# Nanobody variants against a DUF374 domain-containing protein

A phenylalanine on one of the target's helices offers an aromatic ring for a binder to close around, with aliphatic and basic side chains nearby. The target is a DUF374 domain-containing protein from Pseudomonadota, and the binder is a nanobody (VHH). Every structure and binding effect here is computed, not measured.

Target sequence: MDELQAIESISASMRRIFEKVLVATDVKGTSGTCIYASILLQQSLDRFGGCETVVRGGDGLSDGGVRDMVGVWHGHYWVEGVTSSGTPFLADISADQFGWPSVVVLPLAEARSRYVPGNDEPCGQAVEDETRRMVQALET

Starting nanobody: QLQLVESGGGLVQAGGSMRLSCAASGSVDVIIEGWHRQAPGKQRELVAAIFDDLIRYDDSVKGRFTISRDNTKNTVYLQMNSLKVEDTAVYYCARYLAGAGLKTYWGQGTQVTVSS

The predicted pose of the binder on its target:
């Protein structure tokens, strides 16, 4: 599907940028940085890709999450969206910490075997809080 | 802090060409660089953007406009060929910073007027 391939290209570019940020800040690996990565990806897909997107996530316990390659659930954030033609998709640029490829782009229905979104309110609050922190860091 | 300075606008006859430049001063992490335009009475709209090695154009300018970047000068260009009266607008360069989406740096704008 040409649209998903375009989304994958944008996601791969964002992963490369994200890796440069991690090196510049001396952060090792992608664990613990998934909300930051998801916000960057969401904004890139929205502003460059023309997709309607949102950050989703769960706690890996009772409120959604992501399943790793051996079946264990984890807390995580990722991006879900709809392409300009209406195709629902999921994108994740920090999936390698769970044994998946570092960039995952899938039709949304297929992604549900690995990704179950939690409640929107806790996720939305976490995204808002992290976005505020990111903006404050830029204002100095 | 990032400051953007556009140059290159002015008056041109339809069918003509013009190159806009956007020089940045300051040091920030930037992920998307682009040009927008705003015609009188209309909303600001995307014209062209660069994201890493990907380039996107609005359909109305494809084949006529070219965006490019000179990393050594921290400058983004918009080459506009085969200009039409409907291209008349204030052109703004923009840079989107990593991590914010909420923080877009805009230039002051440069007027491009295409006369028939």
């Amino acid at each position: 599907m040409d649209e998903l391939q375009a989304i994958e290209s944008i996601s791969a570019s964002m992963r490369r940028i994200f890796e440069k940020v991690l090196v510049a800040t001396d952060v090792k690996g992608t664990s613990g940085t998934c909300i930051y990565a998801s916000i960057l990806l969401q904004q890139s897909l929205d502003r460059f890709g023309g997709c309607e997107t949102v950050v989703r996530g769960g706690d890996g316990l009772s409120d959604g999450g992501v399943r790793d390659m051996v079946g264990v659930w984890h807390g995580h954030y990722w991006v879900e969206g709809v392409t300009s033609s209406g195709t629902p998709f999921l994108a994740d640029i920090s999936a390698d910490q769970f044994g998946w490829p570092s960039v995952v782009v899938l039709p949304l229905a297929e992604a549900r075997s690995r990704y179950v979104p939690g409640n929107d309110e806790p996720c939305g609050q976490a995204v808002e809080d992290e976005t505020r922190r990111m903006v404050q860091a830029l204002e100095t | 802090q990032l400051q953007l300075v556009e140059s290159g606008g002015g008056l041109v006859q339809a069918g003509g060409s013009m190159r806009l430049s956007c020089a940045a001063s300051g040091s920030v992490d930037v992920i998307i660089e682009g040009w927008h335009r705003q015609a009188p009475g209309k909303q600001r709209e995307l014209v062209a953007a660069i994201f890493d090695d990907l380039i996107r154009y609005d359909d109305s300018v494809k084949g006529r406009f070219t965006i490019s970047r000179d990393n050594t000068k921290n400058t983004v260009y918009l080459q506009m060929n085969s200009l039409k009266v409907e291209d008349t607008a204030v052109y703004y360069c923009a840079r989107y910073l990593a991590g914010a989406g909420l923080k877009t740096y805009w230039g002051q704008g440069t007027q491009v007027t295409v006369s028939s």

Numbering is sequential along each chain, not by an antibody scheme. At the start, that phenylalanine, target Phe48, touches nanobody Ile32 in CDR1 and Ala49, Phe51, Leu54 and Arg56 in CDR2. Nanobody Asp52 and Asp53 form salt bridges with target Arg16, while CDR3 meets target Arg47. Each variant is one mutation of the template, the best nanobody so far.

## Gly99→Asn

What does a small polar side chain do in place of CDR3's Gly99?

Result: Predicted binding is essentially unchanged, and the template stays. Glycine grazes target Leu40 and Met134, and asparagine only brushes target Tyr36, so neither makes a substantial contact.

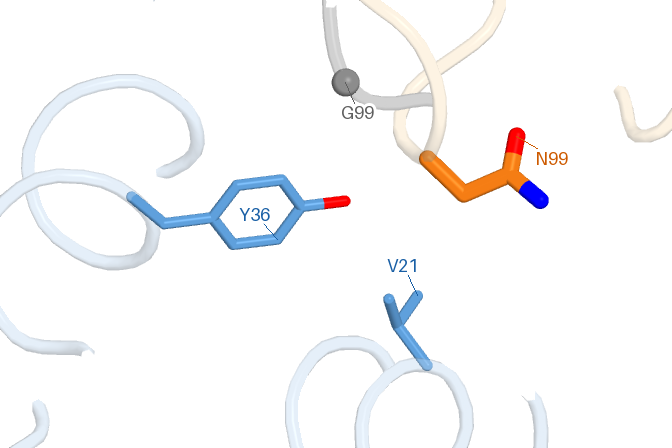
Gly99→Asn near target Val21 and Tyr36, with the old binder laid onto the new pose; the old residue is gray, the new one orange and target residues blue. In every panel, a dashed line is a polar contact in that particular model; the discussion ignores those that don't recur across predictions.

## Gly101→Tyr

How does a large aromatic residue fare at Gly101 in CDR3?

Result: Tyrosine is predicted to be tolerated, but is not adopted. Glycine's backbone hydrogen bonds to target Gln43 and Arg47 disappear, and tyrosine finds no lasting partner. The contacts do not explain why this loss costs so little.

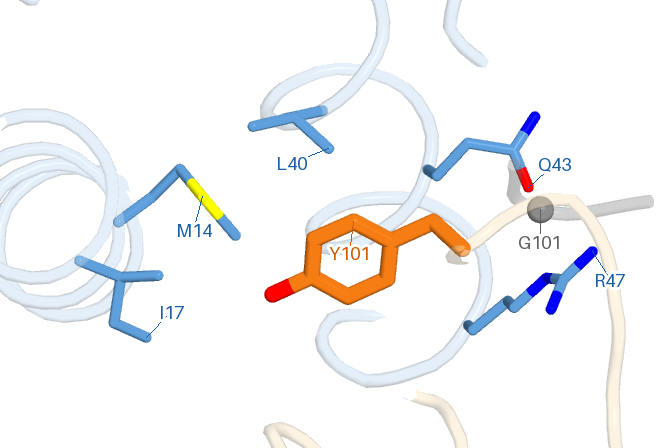
Gly101→Tyr, with target Leu40, Gln43 and Arg47 among the residues shown.

## Leu102→Trp

What if Leu102 in CDR3 grows into tryptophan?

Result: The variant ranks worse. Leucine rests against target Thr131, whereas the tryptophan variant cannot be placed reliably on the target. The indole may be too bulky, but that remains a guess.

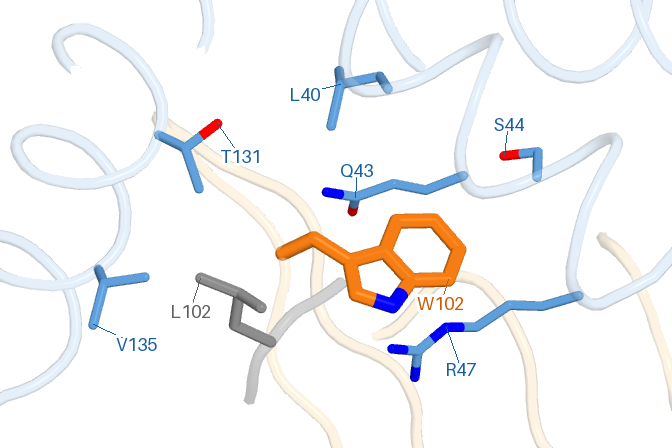
Leu102→Trp, laid onto the earlier design's pose, near target Gln43, Arg47 and Thr131.

## Phe51→Leu

How does leucine compare with the aromatic Phe51 in CDR2?

Result: This variant is predicted to bind more tightly and becomes the template. Phenylalanine touches target Ile10, Ser13, Met14, Ile17, Ser44 and Phe48. Leucine keeps only Met14 and Phe48, and nanobody Asp52 loses its hydrogen bond to target Ser13. The contacts alone do not explain the gain, though a smaller hydrophobic residue may fit more easily against the helices.

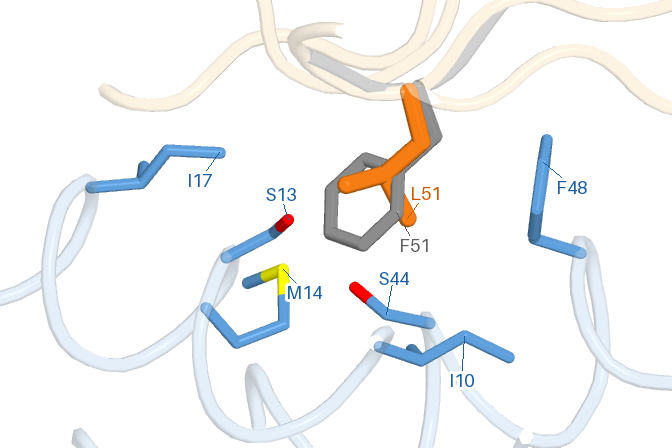
Phe51→Leu among target Ile10, Ser13, Met14, Ile17, Ser44 and Phe48.

## Gly99→Ile

What happens when Gly99 takes a branched hydrophobic side chain?

Result: Isoleucine is superior by the score and is carried forward. Where glycine skims target Tyr36, Met134 and Leu138, isoleucine lies against target Val21 and hydrogen-bonds to Tyr36 through its backbone. Nanobody Leu97 and Ala98 gain contacts with target Arg47 and Leu138 respectively, while nanobody Leu102 leaves target Gln43. Since asparagine makes little difference here, nonpolar contact probably matters more than simply replacing glycine.

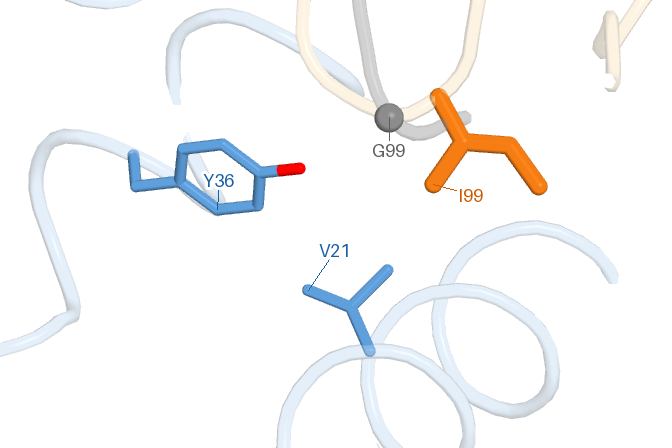
Gly99→Ile beside target Val21 and Tyr36.

## Leu102→Ile

Does it matter if Leu102 becomes its isomer, isoleucine?

Result: Predicted binding is weaker. In this template, leucine touches target Ile39, Thr131 and Met134. Isoleucine meets target Gln43 and Val135 instead, and nanobody Leu97 loses target Arg47. The isomers are similarly hydrophobic, so shape is the likely cause.

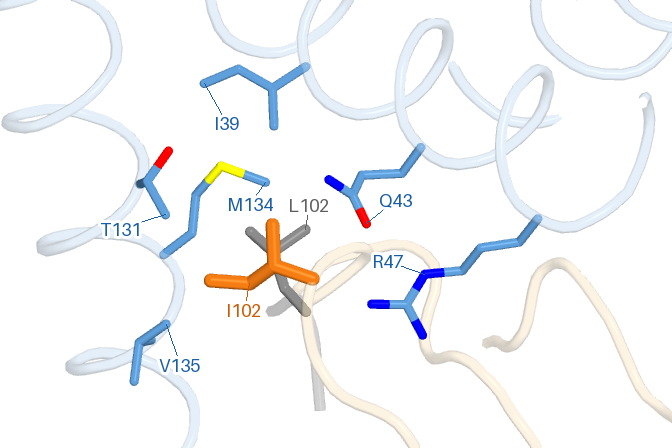
Leu102→Ile with target Ile39, Gln43, Thr131, Met134 and Val135.

## Gly101→Met

What does a long, flexible methionine do at position 101?

Result: The mutation is predicted to be damaging. Glycine has only glancing contact with target Met134 and Leu138, while methionine settles against target Leu40 and Gln43. Its loop neighbours gain contacts, but nanobody Leu97 loses target Gln43, Ser44 and Arg47. That rearrangement may cost more than methionine adds.

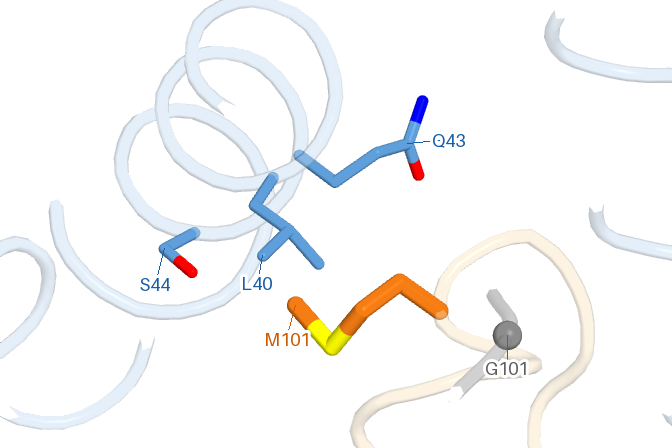
Gly101→Met near target Leu40, Gln43 and Ser44, with the old binder laid onto the new pose.

## Leu54→Trp

How does CDR2 respond to tryptophan in place of Leu54?

Result: The variant ranks far worse. Leucine fits against target Ser9, Ile10 and Phe48. Tryptophan keeps Phe48 and hydrogen-bonds to target Ser13, but the nanobody moves. Its Asp29 and Val30 gain contacts, while its Ile31 and Leu51 lose target Met14. The large ring seems a poor match for the space leucine fills.

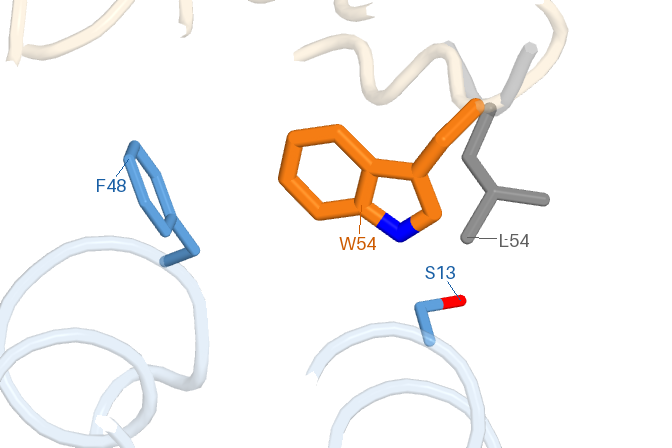
Leu54→Trp with target Ser13 and Phe48, the old binder overlaid on the new pose.

## Tyr96→Arg

What follows when Tyr96 in CDR3 trades its ring for a positive charge?

Result: Arginine is inferior by the score. Both residues lie against target Arg47, but arginine brings like charges together, which probably causes repulsion. Nanobody Leu97 also loses target Gln43, Ser44 and Arg47, although other CDR3 residues gain contacts.

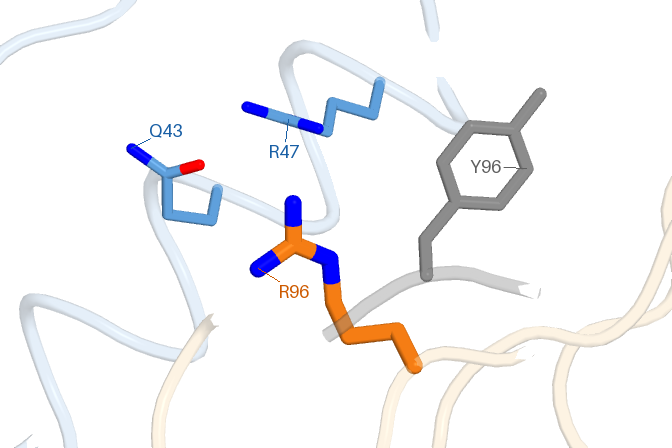
Tyr96→Arg beside target Gln43 and Arg47.

## Arg56→Ile

What if the charged Arg56 in CDR2 becomes isoleucine?

Result: Predicted binding is stronger, and Ile56 joins the template. Arginine touches target Phe48 and hydrogen-bonds to its backbone. Isoleucine gives up that bond but contacts both Phe48 and target Ile10, a nonpolar pair that plausibly suits it better.

The nanobody also repositions. Its Val30 reaches target Lys20 and Val21, and its Ile32 takes over target Met14 from its Ile31 and Leu51, so the benefit may not be purely local.

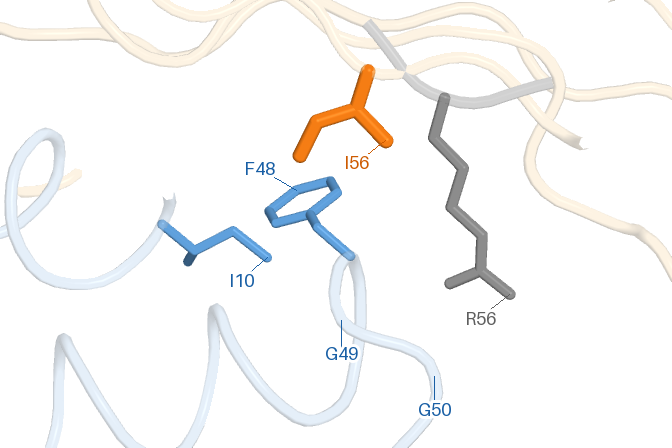
Arg56→Ile with target Ile10, Phe48, Gly49 and Gly50.

## Ala100→Asn

How does a polar amide compare with Ala100 in CDR3?

Result: The two rank about level, so alanine stays. Its contact with target Leu138 gives way to a hydrogen bond with the backbone of target Met134, apparently an even trade.

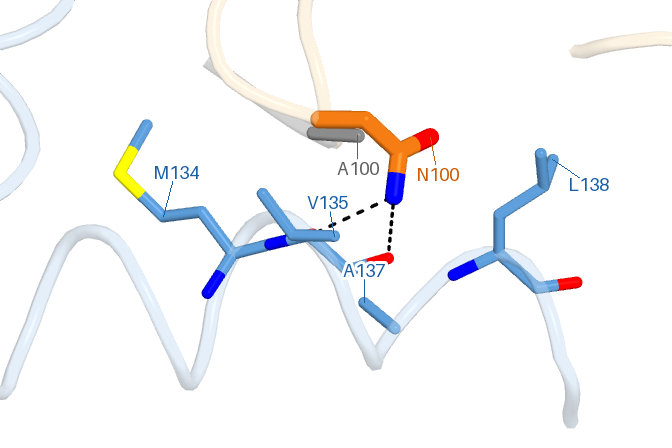
Ala100→Asn near target Met134, Val135, Ala137 and Leu138.

## Asp53→Thr

What is the effect of a neutral threonine at CDR2's Asp53?

Result: Predicted binding hardly changes, and the template keeps aspartate. That residue hydrogen-bonds to target Ser13 and forms a salt bridge with target Arg16. Threonine still hydrogen-bonds to Arg16, which suggests that a polar partner is enough here.

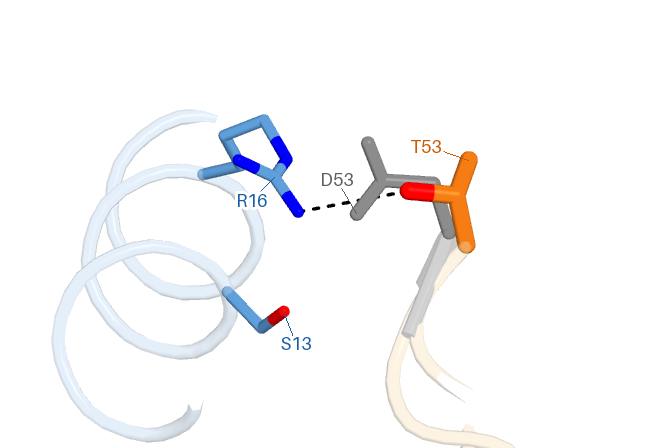
Asp53→Thr beside target Ser13 and Arg16.

## Leu51→Ile

Does moving the branch point, from leucine to isoleucine, matter at position 51?

Result: The swap is predicted to be tolerated, with no clear gain, so leucine remains. Leucine now touches target Phe48 and makes a backbone hydrogen bond to target Ser13. Isoleucine contacts both and adds target Met14, while nanobody Ile32 loses target Ile17. Either aliphatic shape appears to fit.

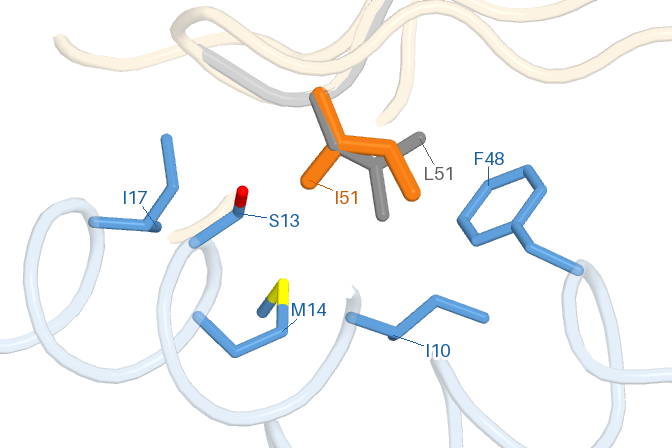
Leu51→Ile among target Ile10, Ser13, Met14, Ile17 and Phe48.

## Ala98→Gly

What happens when Ala98 in CDR3 loses its methyl group?

Result: The variant is predicted to bind far more weakly. Alanine's backbone hydrogen bond to target Tyr36 vanishes, and glycine merely grazes target Leu40 and Leu138. Some new contacts form elsewhere, but nanobody Val30 leaves target Lys20 and Val21, and nanobody Ala100 leaves target Leu138. Glycine could make the same backbone bond, so the methyl group probably helps hold the loop's shape.

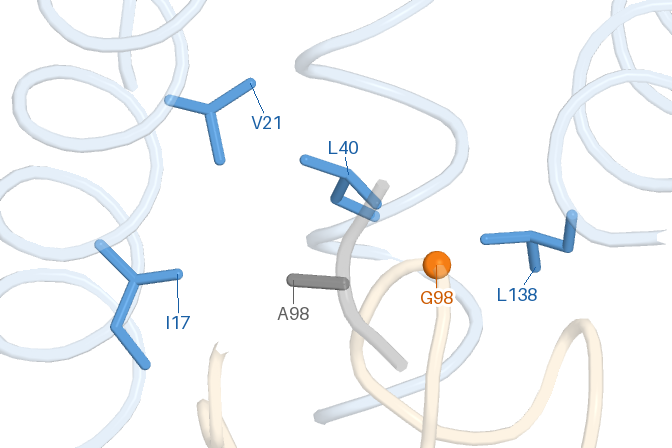
Ala98→Gly with target Ile17, Val21, Leu40 and Leu138.

## Gly101→Tyr on the current template

How does tyrosine at position 101 fare alongside Leu51, Ile56 and Ile99?

Result: It again ranks about even with the template and is not kept. Glycine lightly brushes target Leu40, Gln43, Arg47 and Met134. Tyrosine now lies against target Tyr36, Ile39, Glu130, Thr131 and Met134 and hydrogen-bonds to Glu130. Nanobody Leu97 loses target Leu138, but other contacts form, leaving the lack of benefit unexplained.

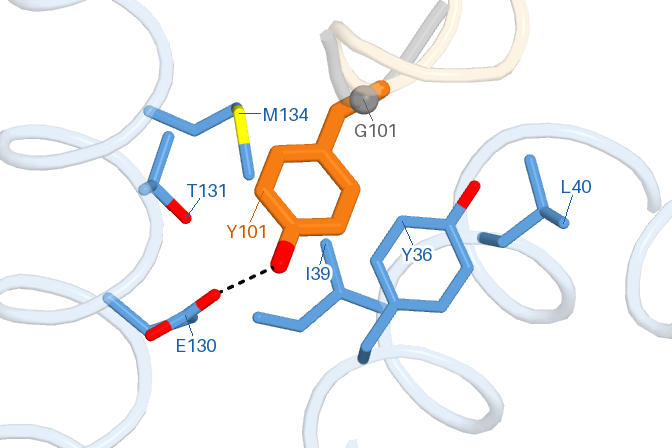
Gly101→Tyr among target Tyr36, Ile39, Glu130, Thr131 and Met134.

## Tyr96→Val

What does a compact, uncharged valine do in place of Tyr96?

Result: Predicted binding is much weaker. Tyrosine now spans target Arg47 and Phe48, whereas valine scarcely reaches Arg47. Nanobody Leu102 also loses target Ser44 while gaining packing against Arg47. Together with the arginine variant, this suggests that position 96 needs reach without positive charge.

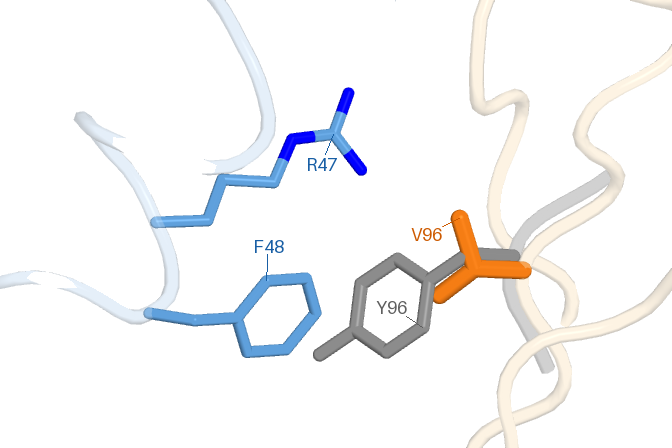
Tyr96→Val beside target Arg47 and Phe48.

## Thr104→Trp

What if Thr104, late in CDR3, becomes tryptophan?

Result: This variant is inferior by the score. Threonine's hydrogen bond to target Arg47 is replaced by packing against Arg47 and target Phe48. Further away, nanobody Val30 and Ile99 both lose target Val21. The missing bond, the distant losses or both may be responsible.

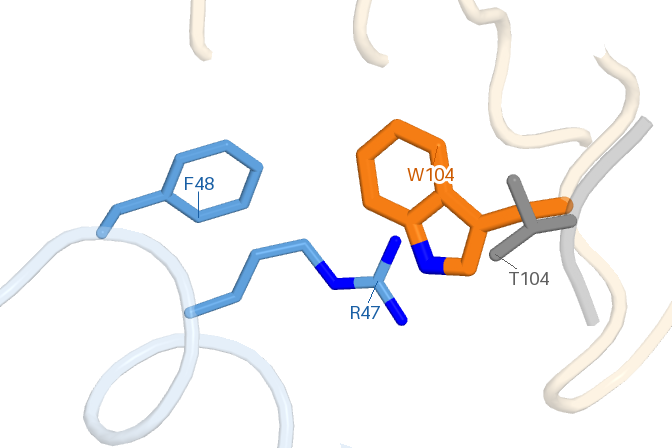
Thr104→Trp with target Arg47 and Phe48.

## Leu102→Asp

How does a negative charge fare at position 102, near the target's Arg47?

Result: Aspartate is predicted to be severely damaging. Leucine now nestles against target Leu40, Gln43 and Ser44, with a backbone hydrogen bond to Arg47. Aspartate makes only faint contact with that arginine, forming no salt bridge, and nanobody Ala98 loses its bond to target Tyr36. Lost packing and the cost of stripping water from a carboxylate are plausible causes.

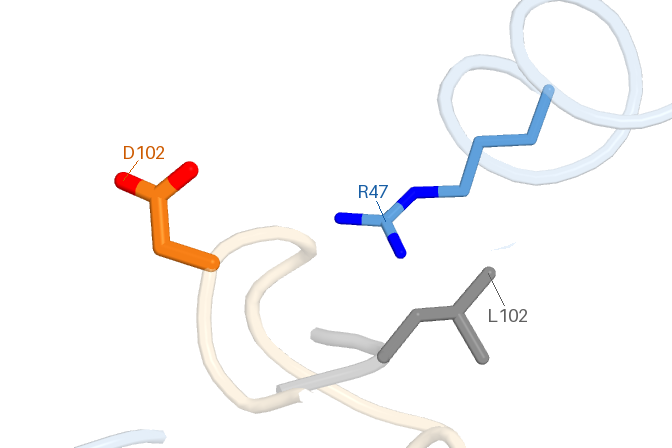
Leu102→Asp near target Arg47, with the old binder laid onto the new pose.

## Phe51→Leu, Arg56→Ile and Gly99→Ile together

The best design carries these three mutations. It ranks far better than the starting nanobody, and its interface is predicted with confidence.

Final nanobody: QLQLVESGGGLVQAGGSMRLSCAASGSVDVIIEGWHRQAPGKQRELVAAILDDLIIYDDSVKGRFTISRDNTKNTVYLQMNSLKVEDTAVYYCARYLAIAGLKTYWGQGTQVTVSS

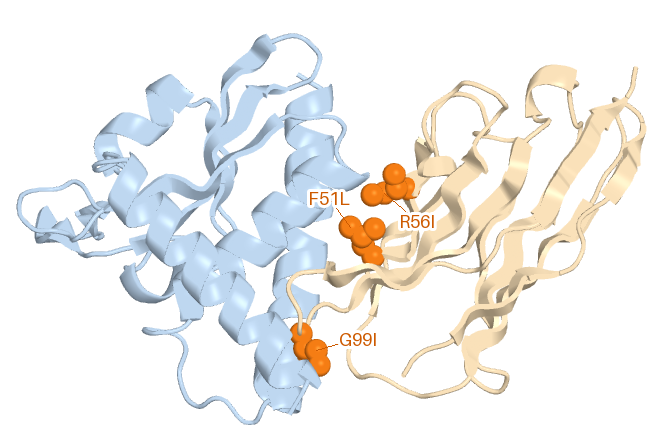
The final complex, with the target pale blue, the nanobody pale orange and the side chains from Phe51→Leu, Arg56→Ile and Gly99→Ile as orange spheres.

## What does this target want from a binder?

Around target Phe48 and the helix bearing Ile10 and Ser13, the predictions favor medium-sized aliphatic side chains in the nanobody: leucine or isoleucine at 51, leucine at 54 and isoleucine at 56. The target's basic Arg16 and Lys20 pair with nanobody Asp52, while position 53 accepts aspartate or threonine.

In CDR3, they favor the ring of Tyr96 against target Arg47 and Phe48, a hydrogen bond from Thr104 to that arginine, and leucine at 102 against target Leu40, Gln43 and Ser44. Nanobody Ala98 and Ile99 present their backbones to target Tyr36, and the isoleucine covers target Val21 and Leu138. Position 100 accepts alanine or asparagine.

The predictions argue against tryptophan at nanobody positions 54, 102 and 104, arginine or valine at 96, glycine at 98, methionine at 101, and isoleucine or aspartate at 102. Overall, they favor side chains of fitting shape and chemistry over those that merely touch more of the target.